Client: What is the starting design, and how does it sit on its target?

Consultant: The target is a DUF6706 family protein from Flavicella, possibly one domain of it: MTNKQVIQAKAAFQSLPSATIDKAFIDRSLDETVNYESSYLKHIELITADLYVEVMTSPDFKEGGLSVTYDRSVYKNLAIQIYTKYEDDKLSDLMGFSDGIEDATELW

The binder is a 79-residue minibinder with three helices: SNEEEMIVILKKEILETIEETIDLISGGNLSDEKKNRIYKTLAEKQERVRKEENVEELKQWHLMARVSRLLVKIALKRQ

Modelled complex:
């Protein structure tokens, strides 16, 4: 399977335009046409997280039948886990932090 | 039991994450007043972790402690 096919296989991404997926690969500097190898796991997971954020911020889609609120909290949590695992700077944007060190220590 | 072993592991990892956050704060460009407020907050969290026996709460706190540590790292880097 190509790296693009690995991403496209996820049910969450079935309604995304192909161009959105292509851009996510460009943003993470991974060639989407190459066959998947385990050495690409970090890139694939980060692309997956970026696309979860795209899905949660998209206009409401009626296909699929799921509540927008439920879908968004699930996708947000999945992206948080991935960004935290790889210490990716996009966690800050996802959490809405601008530089609040004290606020970061009070999250929980 | 497996649950008791998981609680021990989770507590250890959460407390270590909090200690690493304390270390990051101590080396940061913050006033002593701000550092001391943060140390108090983190010490209170350490105590809550030591007392917690619910594995599902500890799993949630494990994630949030790591999120907090990463956000502190990012914020300090941007100073």
């Amino acid at each position: 399977m190509t790296n693009k096919q690995v991403i496209q296989a996820k049910a969450a991404f079935q309604s995304l335009p192909s161009a959105t997926i292509d851009k996510a690969f460009i943003d993470r500097s991974l060639d989407e046409t190459v066959n998947y190898e385990s050495s690409y796991l970090k890139h694939i997971e980060l692309i997956t997280a970026d696309l979860y954020v795209e899905v949660m911020t998209s206009p409401d889609f009626k296909e699929g039948g799921l509540s927008v609120t439920y879908d968004r909290s699930v996708y947000k949590n999945l992206a948080i886990q991935i960004y935290t695992k790889y210490e990716d700077d996009k966690l800050s944007d996802l959490m809405g932090f601008s530089d609040g060190i004290e606020d970061a220590t009070e999250l929980w | 039991s497996n649950e008791e072993e998981m609680i021990v592991i989770l507590k250890k990892e959460i407390l270590e994450t909090i200690e690493e956050t304390i270390d990051l704060i101590s080396g940061g460009n913050l006033s002593d007043e701000k550092k001391n407020r943060i140390y108090k907050t983190l010490a209170e969290k350490q105590e809550r972790v030591r007392k917690e026996e619910n594995v599902e709460e500890l799993k949630q706190w494990h994630l949030m402690a790591r999120v907090s540590r990463l956000l502190v790292k990012i914020a300090l880097k941007r100073q």

Its third helix lies along target residues Q81 to S92, forming salt bridges with target E87 and D89. Side chains from all three helices surround the target's terminal W108. All structures and binding effects here are computed, not measured.

Client: What do K59Q and K77R do to binding?

Consultant: They are predicted to strengthen it. Binder position 59, in helix 3, has no steady target contact either way. R77 keeps the lysine's salt bridge to target D89. Arginine can engage a carboxylate with two nitrogens, which may help, but neither mutation is tested alone. This mutant becomes the parent sequence.

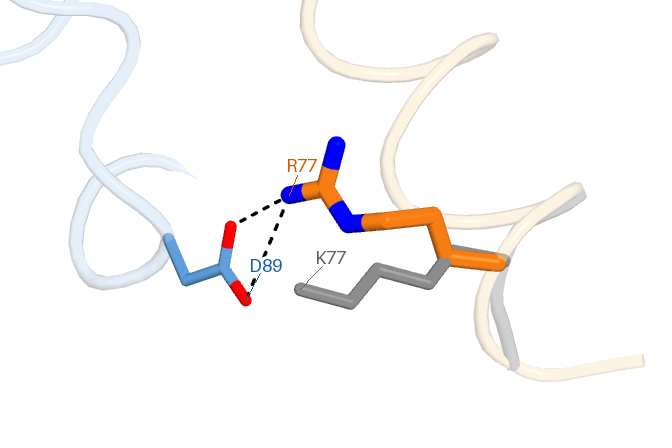
K77R beside target D89, with the old side chain gray, the new one orange and target residues blue. In every panel, a dashed line is a polar contact in that particular model; the text counts only contacts that most of the models share.

Client: Are V72P and Q79A likely to make the binder stickier?

Consultant: No, likely less sticky. P72 still rests against target I101, while the binder's last residue loses a faint touch there. Proline lacks a backbone NH and may distort helix 3. The parent sequence stays.

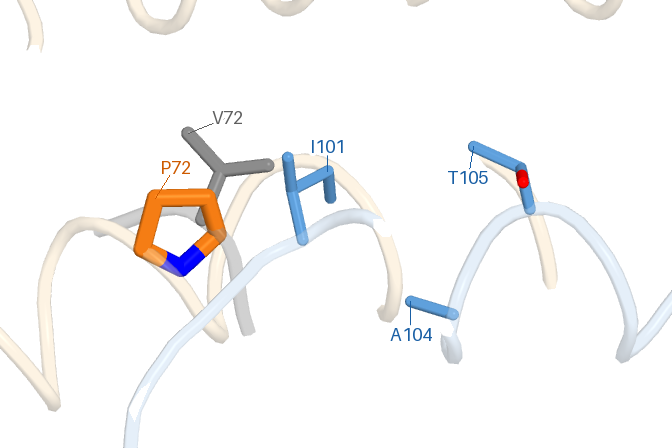
V72P with target I101, A104 and T105.

Client: Is binding worse or better with L42K, K45D and I74L?

Consultant: Far worse in the prediction, with no reliable bound arrangement. In the parent sequence, binder L42 meets target T105, K45 holds target W108, and I74 meets target D89 and S92. Changing charge at two helix 2 contacts could be disruptive, but the cause is unresolved.

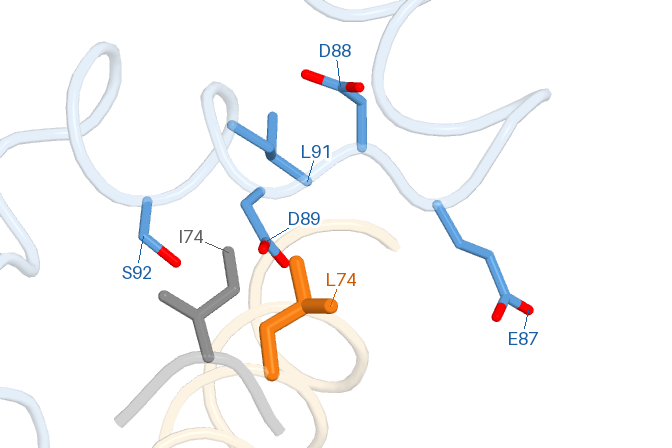
I74L with target E87, D88, D89, L91 and S92.

Client: Would K45F and L76F compromise the binder's hold?

Consultant: Yes, likely severely. F45 still touches target W108 but cannot make the lysine's hydrogen bond to its backbone, and F76 still touches target I101. Binder V49 and W61 lose W108, so the bulky rings may be rearranging the fit.

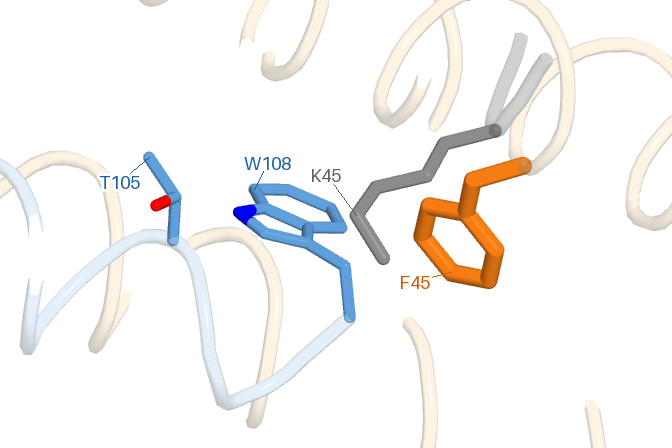
K45F near target T105 and W108.

Client: Are K45E and V67A favourable or unfavourable?

Consultant: Favourable, by prediction, and both join the parent sequence. E45 lies against target W108 without the backbone hydrogen bond, so that bond appears dispensable. Where valine pressed on target T84 and L91, A67 only grazes them, along with I80 and L107. Binder Q60 gains a hydrogen bond to target N77, and binder L63 and M64 reach target T84 and L107. The smaller residue may let helix 3 settle closer, though the credit cannot be divided.

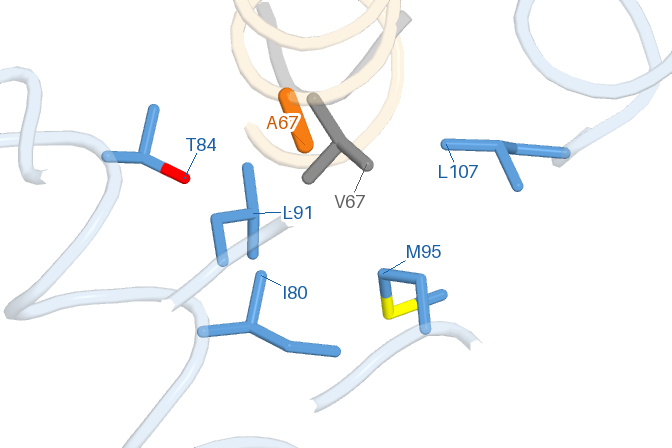
V67A among target I80, T84, L91, M95 and L107.

Client: What do L71F and R78D do to binding?

Consultant: They are predicted to weaken it drastically, leaving no dependable complex. Binder L71 normally nestles among target L91, S92, M95, A104 and L107, where a ring may not fit. Binder R78 hydrogen-bonds to target S92, and aspartate would bring negative charge to an acidic region. Either could be responsible.

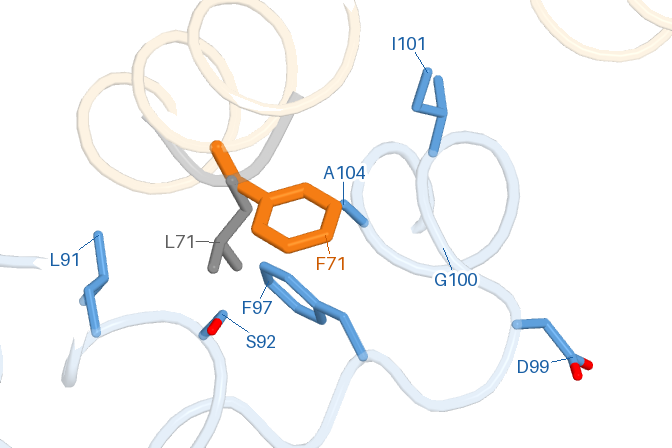
L71F with target L91, S92, F97, I101 and A104.

Client: Are E45K, K51A and L70F likely to make it stickier?

Consultant: No, likely unchanged. K45 regains the hydrogen bond to the backbone of target W108, and binder position 51 stays off the interface. F70 adds target D88 to the leucine's contacts with E87 and L91, but binder I74 loses target D89 and S92. Gains and losses may cancel, and the parent sequence stays.

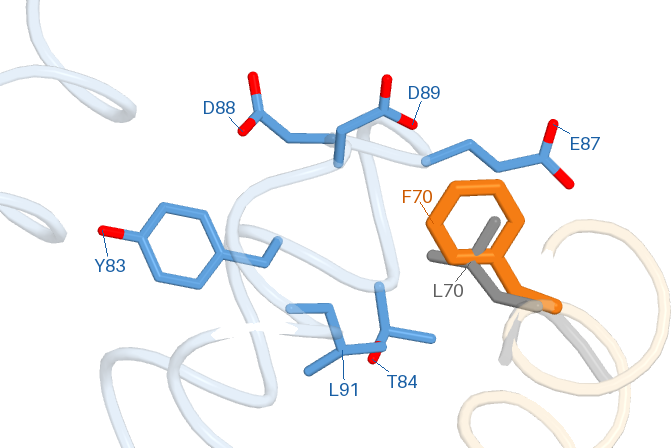
L70F near target E87, D88, D89 and L91.

Client: Is binding worse or better with I18V and M64V?

Consultant: Much worse, as modelled. V18, in helix 1, keeps its contact with target W108, and V64 touches W108 as well as the methionine's partner, L107. However, the binder loses its hydrogen bond to target N77 and some packing on E102 and T105. Two shorter side chains may support the target's tail differently, shifting the interface.

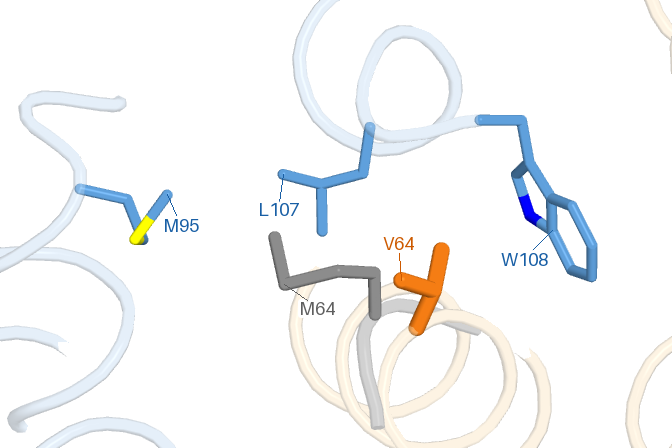
M64V with target M95, L107 and W108.

Client: Would L42S and E45F compromise the hold?

Consultant: Yes, they likely would. S42 trades the leucine's packing on target T105 for contact and a hydrogen bond with W108, which F45 also touches. Binder W61 and A65 lose W108, suggesting that the tryptophan shifts away from helix 3.

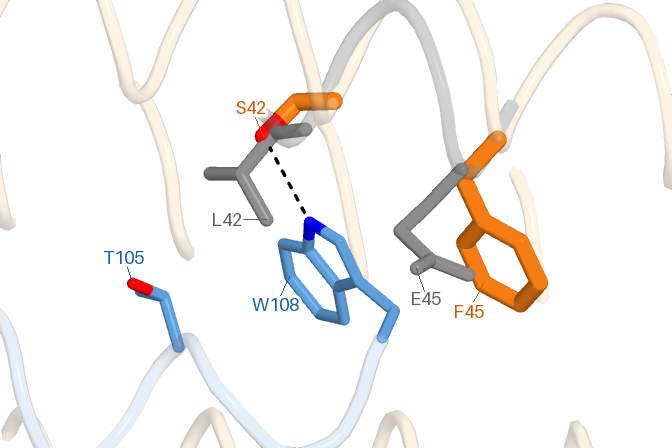
L42S and E45F beside target T105 and W108.

Client: Are Q60R and A67V favourable or unfavourable?

Consultant: Strongly unfavourable in the model. R60 loses the hydrogen bond to target N77. V67 presses on target L91 where alanine brushed several residues, and binder L63 loses target T84. This fits the idea that bulk at 67 holds the helix away, though position 60 may matter too.

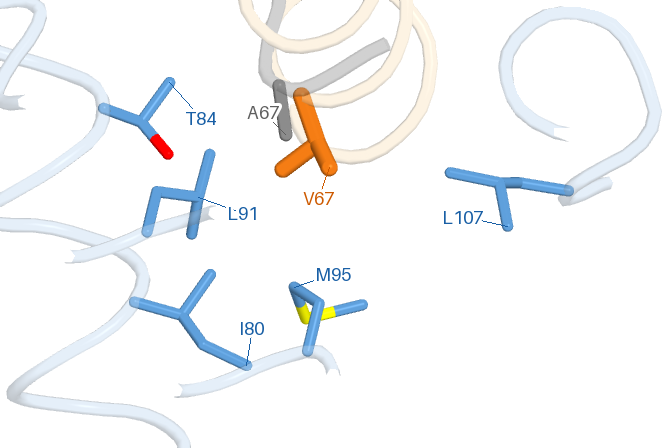
A67V among target I80, T84, L91, M95 and L107.

Client: What do H62K, L63Q and A67I do to binding?

Consultant: They are expected to weaken it greatly. Binder position 62 makes no steady contact before or after. Polar Q63 gives up the leucine's packing on target I80, Q81 and T84, while I67 rests on target L107. The bond to target N77 also goes. Lost hydrophobic contact and crowding at 67 are both plausible causes.

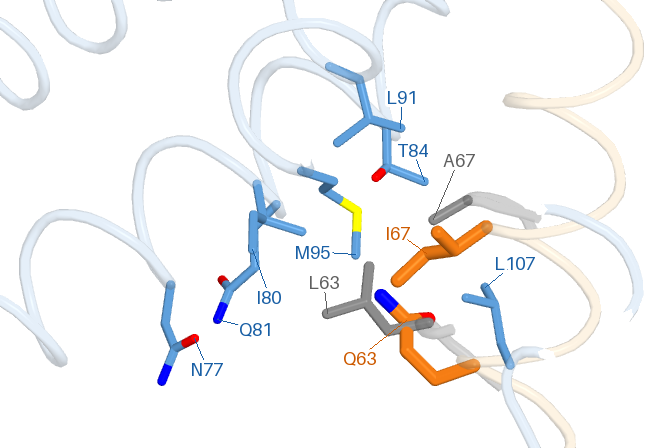
A67I and L63Q with target N77, I80, Q81, T84 and L107.

Client: Are A65T and R77K likely to make it stickier?

Consultant: No, likely less sticky. A65 sits against target W108, whereas the larger, branched T65 only skims L107, and binder I18 loses W108 too. K77 fails to keep the salt bridge to target D89. Lysine makes that bridge in the starting design, so the loss seems to depend on context.

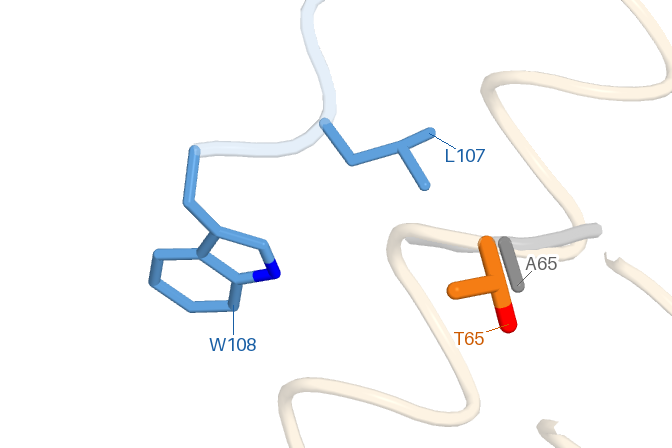
A65T near target L107 and W108.

Client: Is binding worse or better with I18L and E45N?

Consultant: Worse, according to the prediction. Both new side chains still meet target W108, and binder L71 even gains target F97. The contacts do not explain the decline.

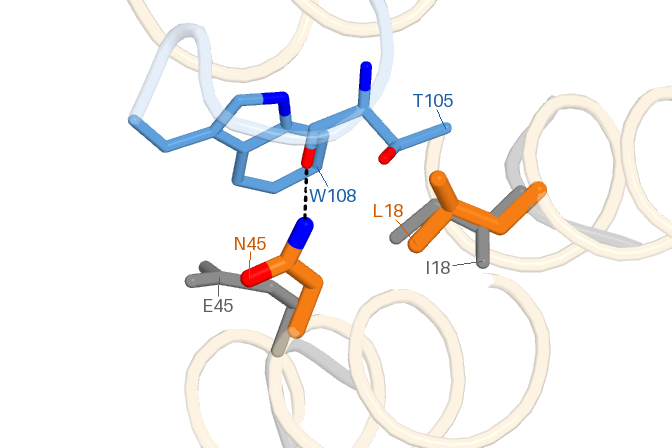
E45N and I18L with target T105 and W108.

Client: Would L70F and R78K compromise the hold?

Consultant: Unlikely; it probably stays about the same. F70 again reaches target D88 while binder I74 loses target D89 and S92. K78 exchanges a hydrogen bond to target S92 for a salt bridge to D99, so either positive residue seems to find a partner. Neither mutation is kept.

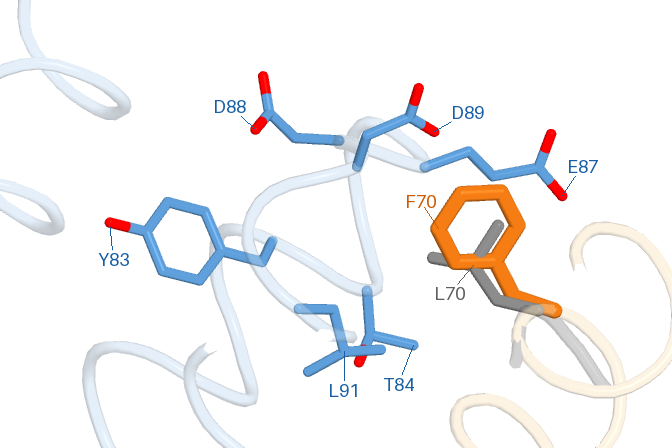
L70F beside target E87, D88, D89 and L91.

Client: Are E57I, L70F and A75G favourable or unfavourable?

Consultant: Favourable, as computed, and this mutant becomes the parent sequence. Binder position 57 stays off the interface, and G75, like alanine, just skims target I101. F70 now spans target E87, D88, D89 and L91, and binder R48 gains a hydrogen bond to the backbone of target W108. Both earlier mutants containing L70F look neutral, so the gain may depend on its companions.

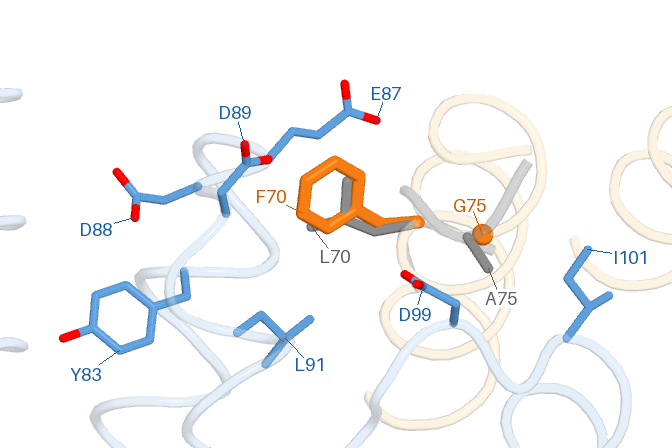
L70F and A75G with target E87, D88, D89, L91 and I101.

Client: What do R37F and E45I do to binding?

Consultant: They are predicted to weaken it. F37, in helix 2, has no charge to sustain the salt bridge with target E102 and loses steady contact. I45 still meets target W108, but binder R48 loses its hydrogen bond there. Either polar loss could explain the result.

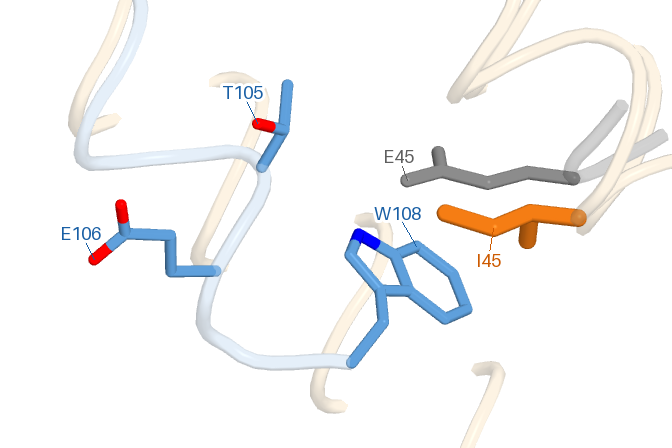
E45I near target T105, E106 and W108.

Client: Are R37K and F70R likely to make it stickier?

Consultant: No, likely far less sticky. K37 scarcely reaches target E102, despite keeping its charge. R70 hydrogen-bonds to the backbone of target E87 and still touches L91, but loses D88 and D89, while binder K73 loses its salt bridge to E87. An acidic neighbourhood does not guarantee that another positive charge helps.

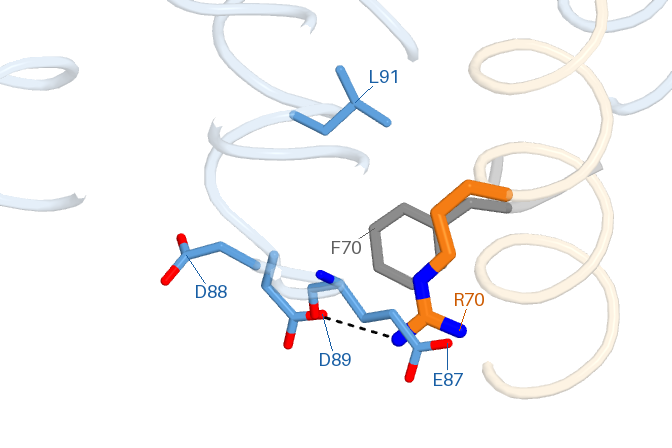
F70R with target E87, D88, D89 and L91.

Client: Is binding worse or better with E45K, Q60N and F70L?

Consultant: Worse, in the model. K45 hydrogen-bonds to the backbone of target W108 while binder R48 stops doing so. N60, one carbon shorter than glutamine, misses target N77. L70 gives up target D88 and D89, though binder I74 recovers D89 and S92. The reduced reach at 60 and 70 may both contribute.

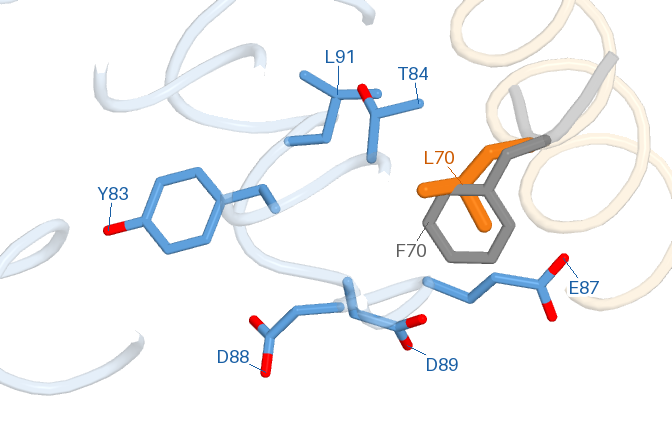
F70L near target E87, D88, D89 and L91.

Client: Would L63M and V72A compromise the hold?

Consultant: Yes, likely badly, as no convincing complex is predicted. Binder L63 covers target I80, Q81 and T84, and V72 meets target I101. Flexible methionine and small alanine may fill those places poorly, but their effects cannot be separated.

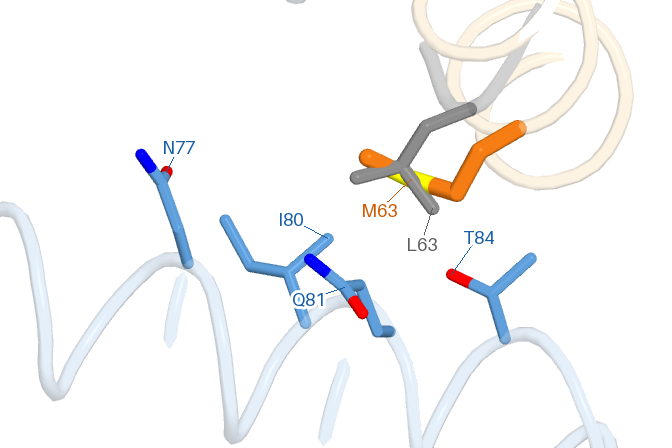
L63M with target N77, I80, Q81 and T84.

Client: Which design comes out best overall?

Consultant: The one carrying K45E, E57I, K59Q, V67A, L70F, A75G and K77R. It is predicted to bind far better than the start, with a confidently modelled interface: SNEEEMIVILKKEILETIEETIDLISGGNLSDEKKNRIYKTLAEEQERVRKEENVEILQQWHLMARASRFLVKIGLRRQ

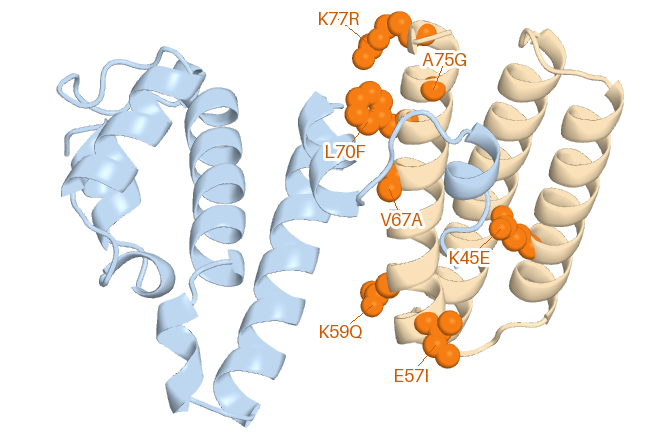
The final complex, with the target pale blue, the binder pale orange and side chains that differ from the start as orange spheres.

Client: What does this target want from a binder?

Consultant: The predictions favour a closely fitted helix 3, though combined mutations leave individual roles uncertain. Binder L63 and L71 supply hydrophobic packing around target I80 and L91, with a small alanine at 67 between them. F70 covers target E87 to L91, although leucine also serves. Binder L30, V72 and L76 meet target I101, and binder I18, W61, M64 and A65 cradle target W108, with E45 alongside.

For polar contacts, the models favour binder Q60 reaching target N77 and R48 bonding to the target's last residue. Positive binder residues R37, K73, R77 and R78 pair with target E102, E87, D89 and D99, respectively.

They argue against extra bulk at 65, 67 or 71, proline in helix 3, large hydrophobic residues at 45, replacing L63 or R37, arginine at 70 and negative charge at 78.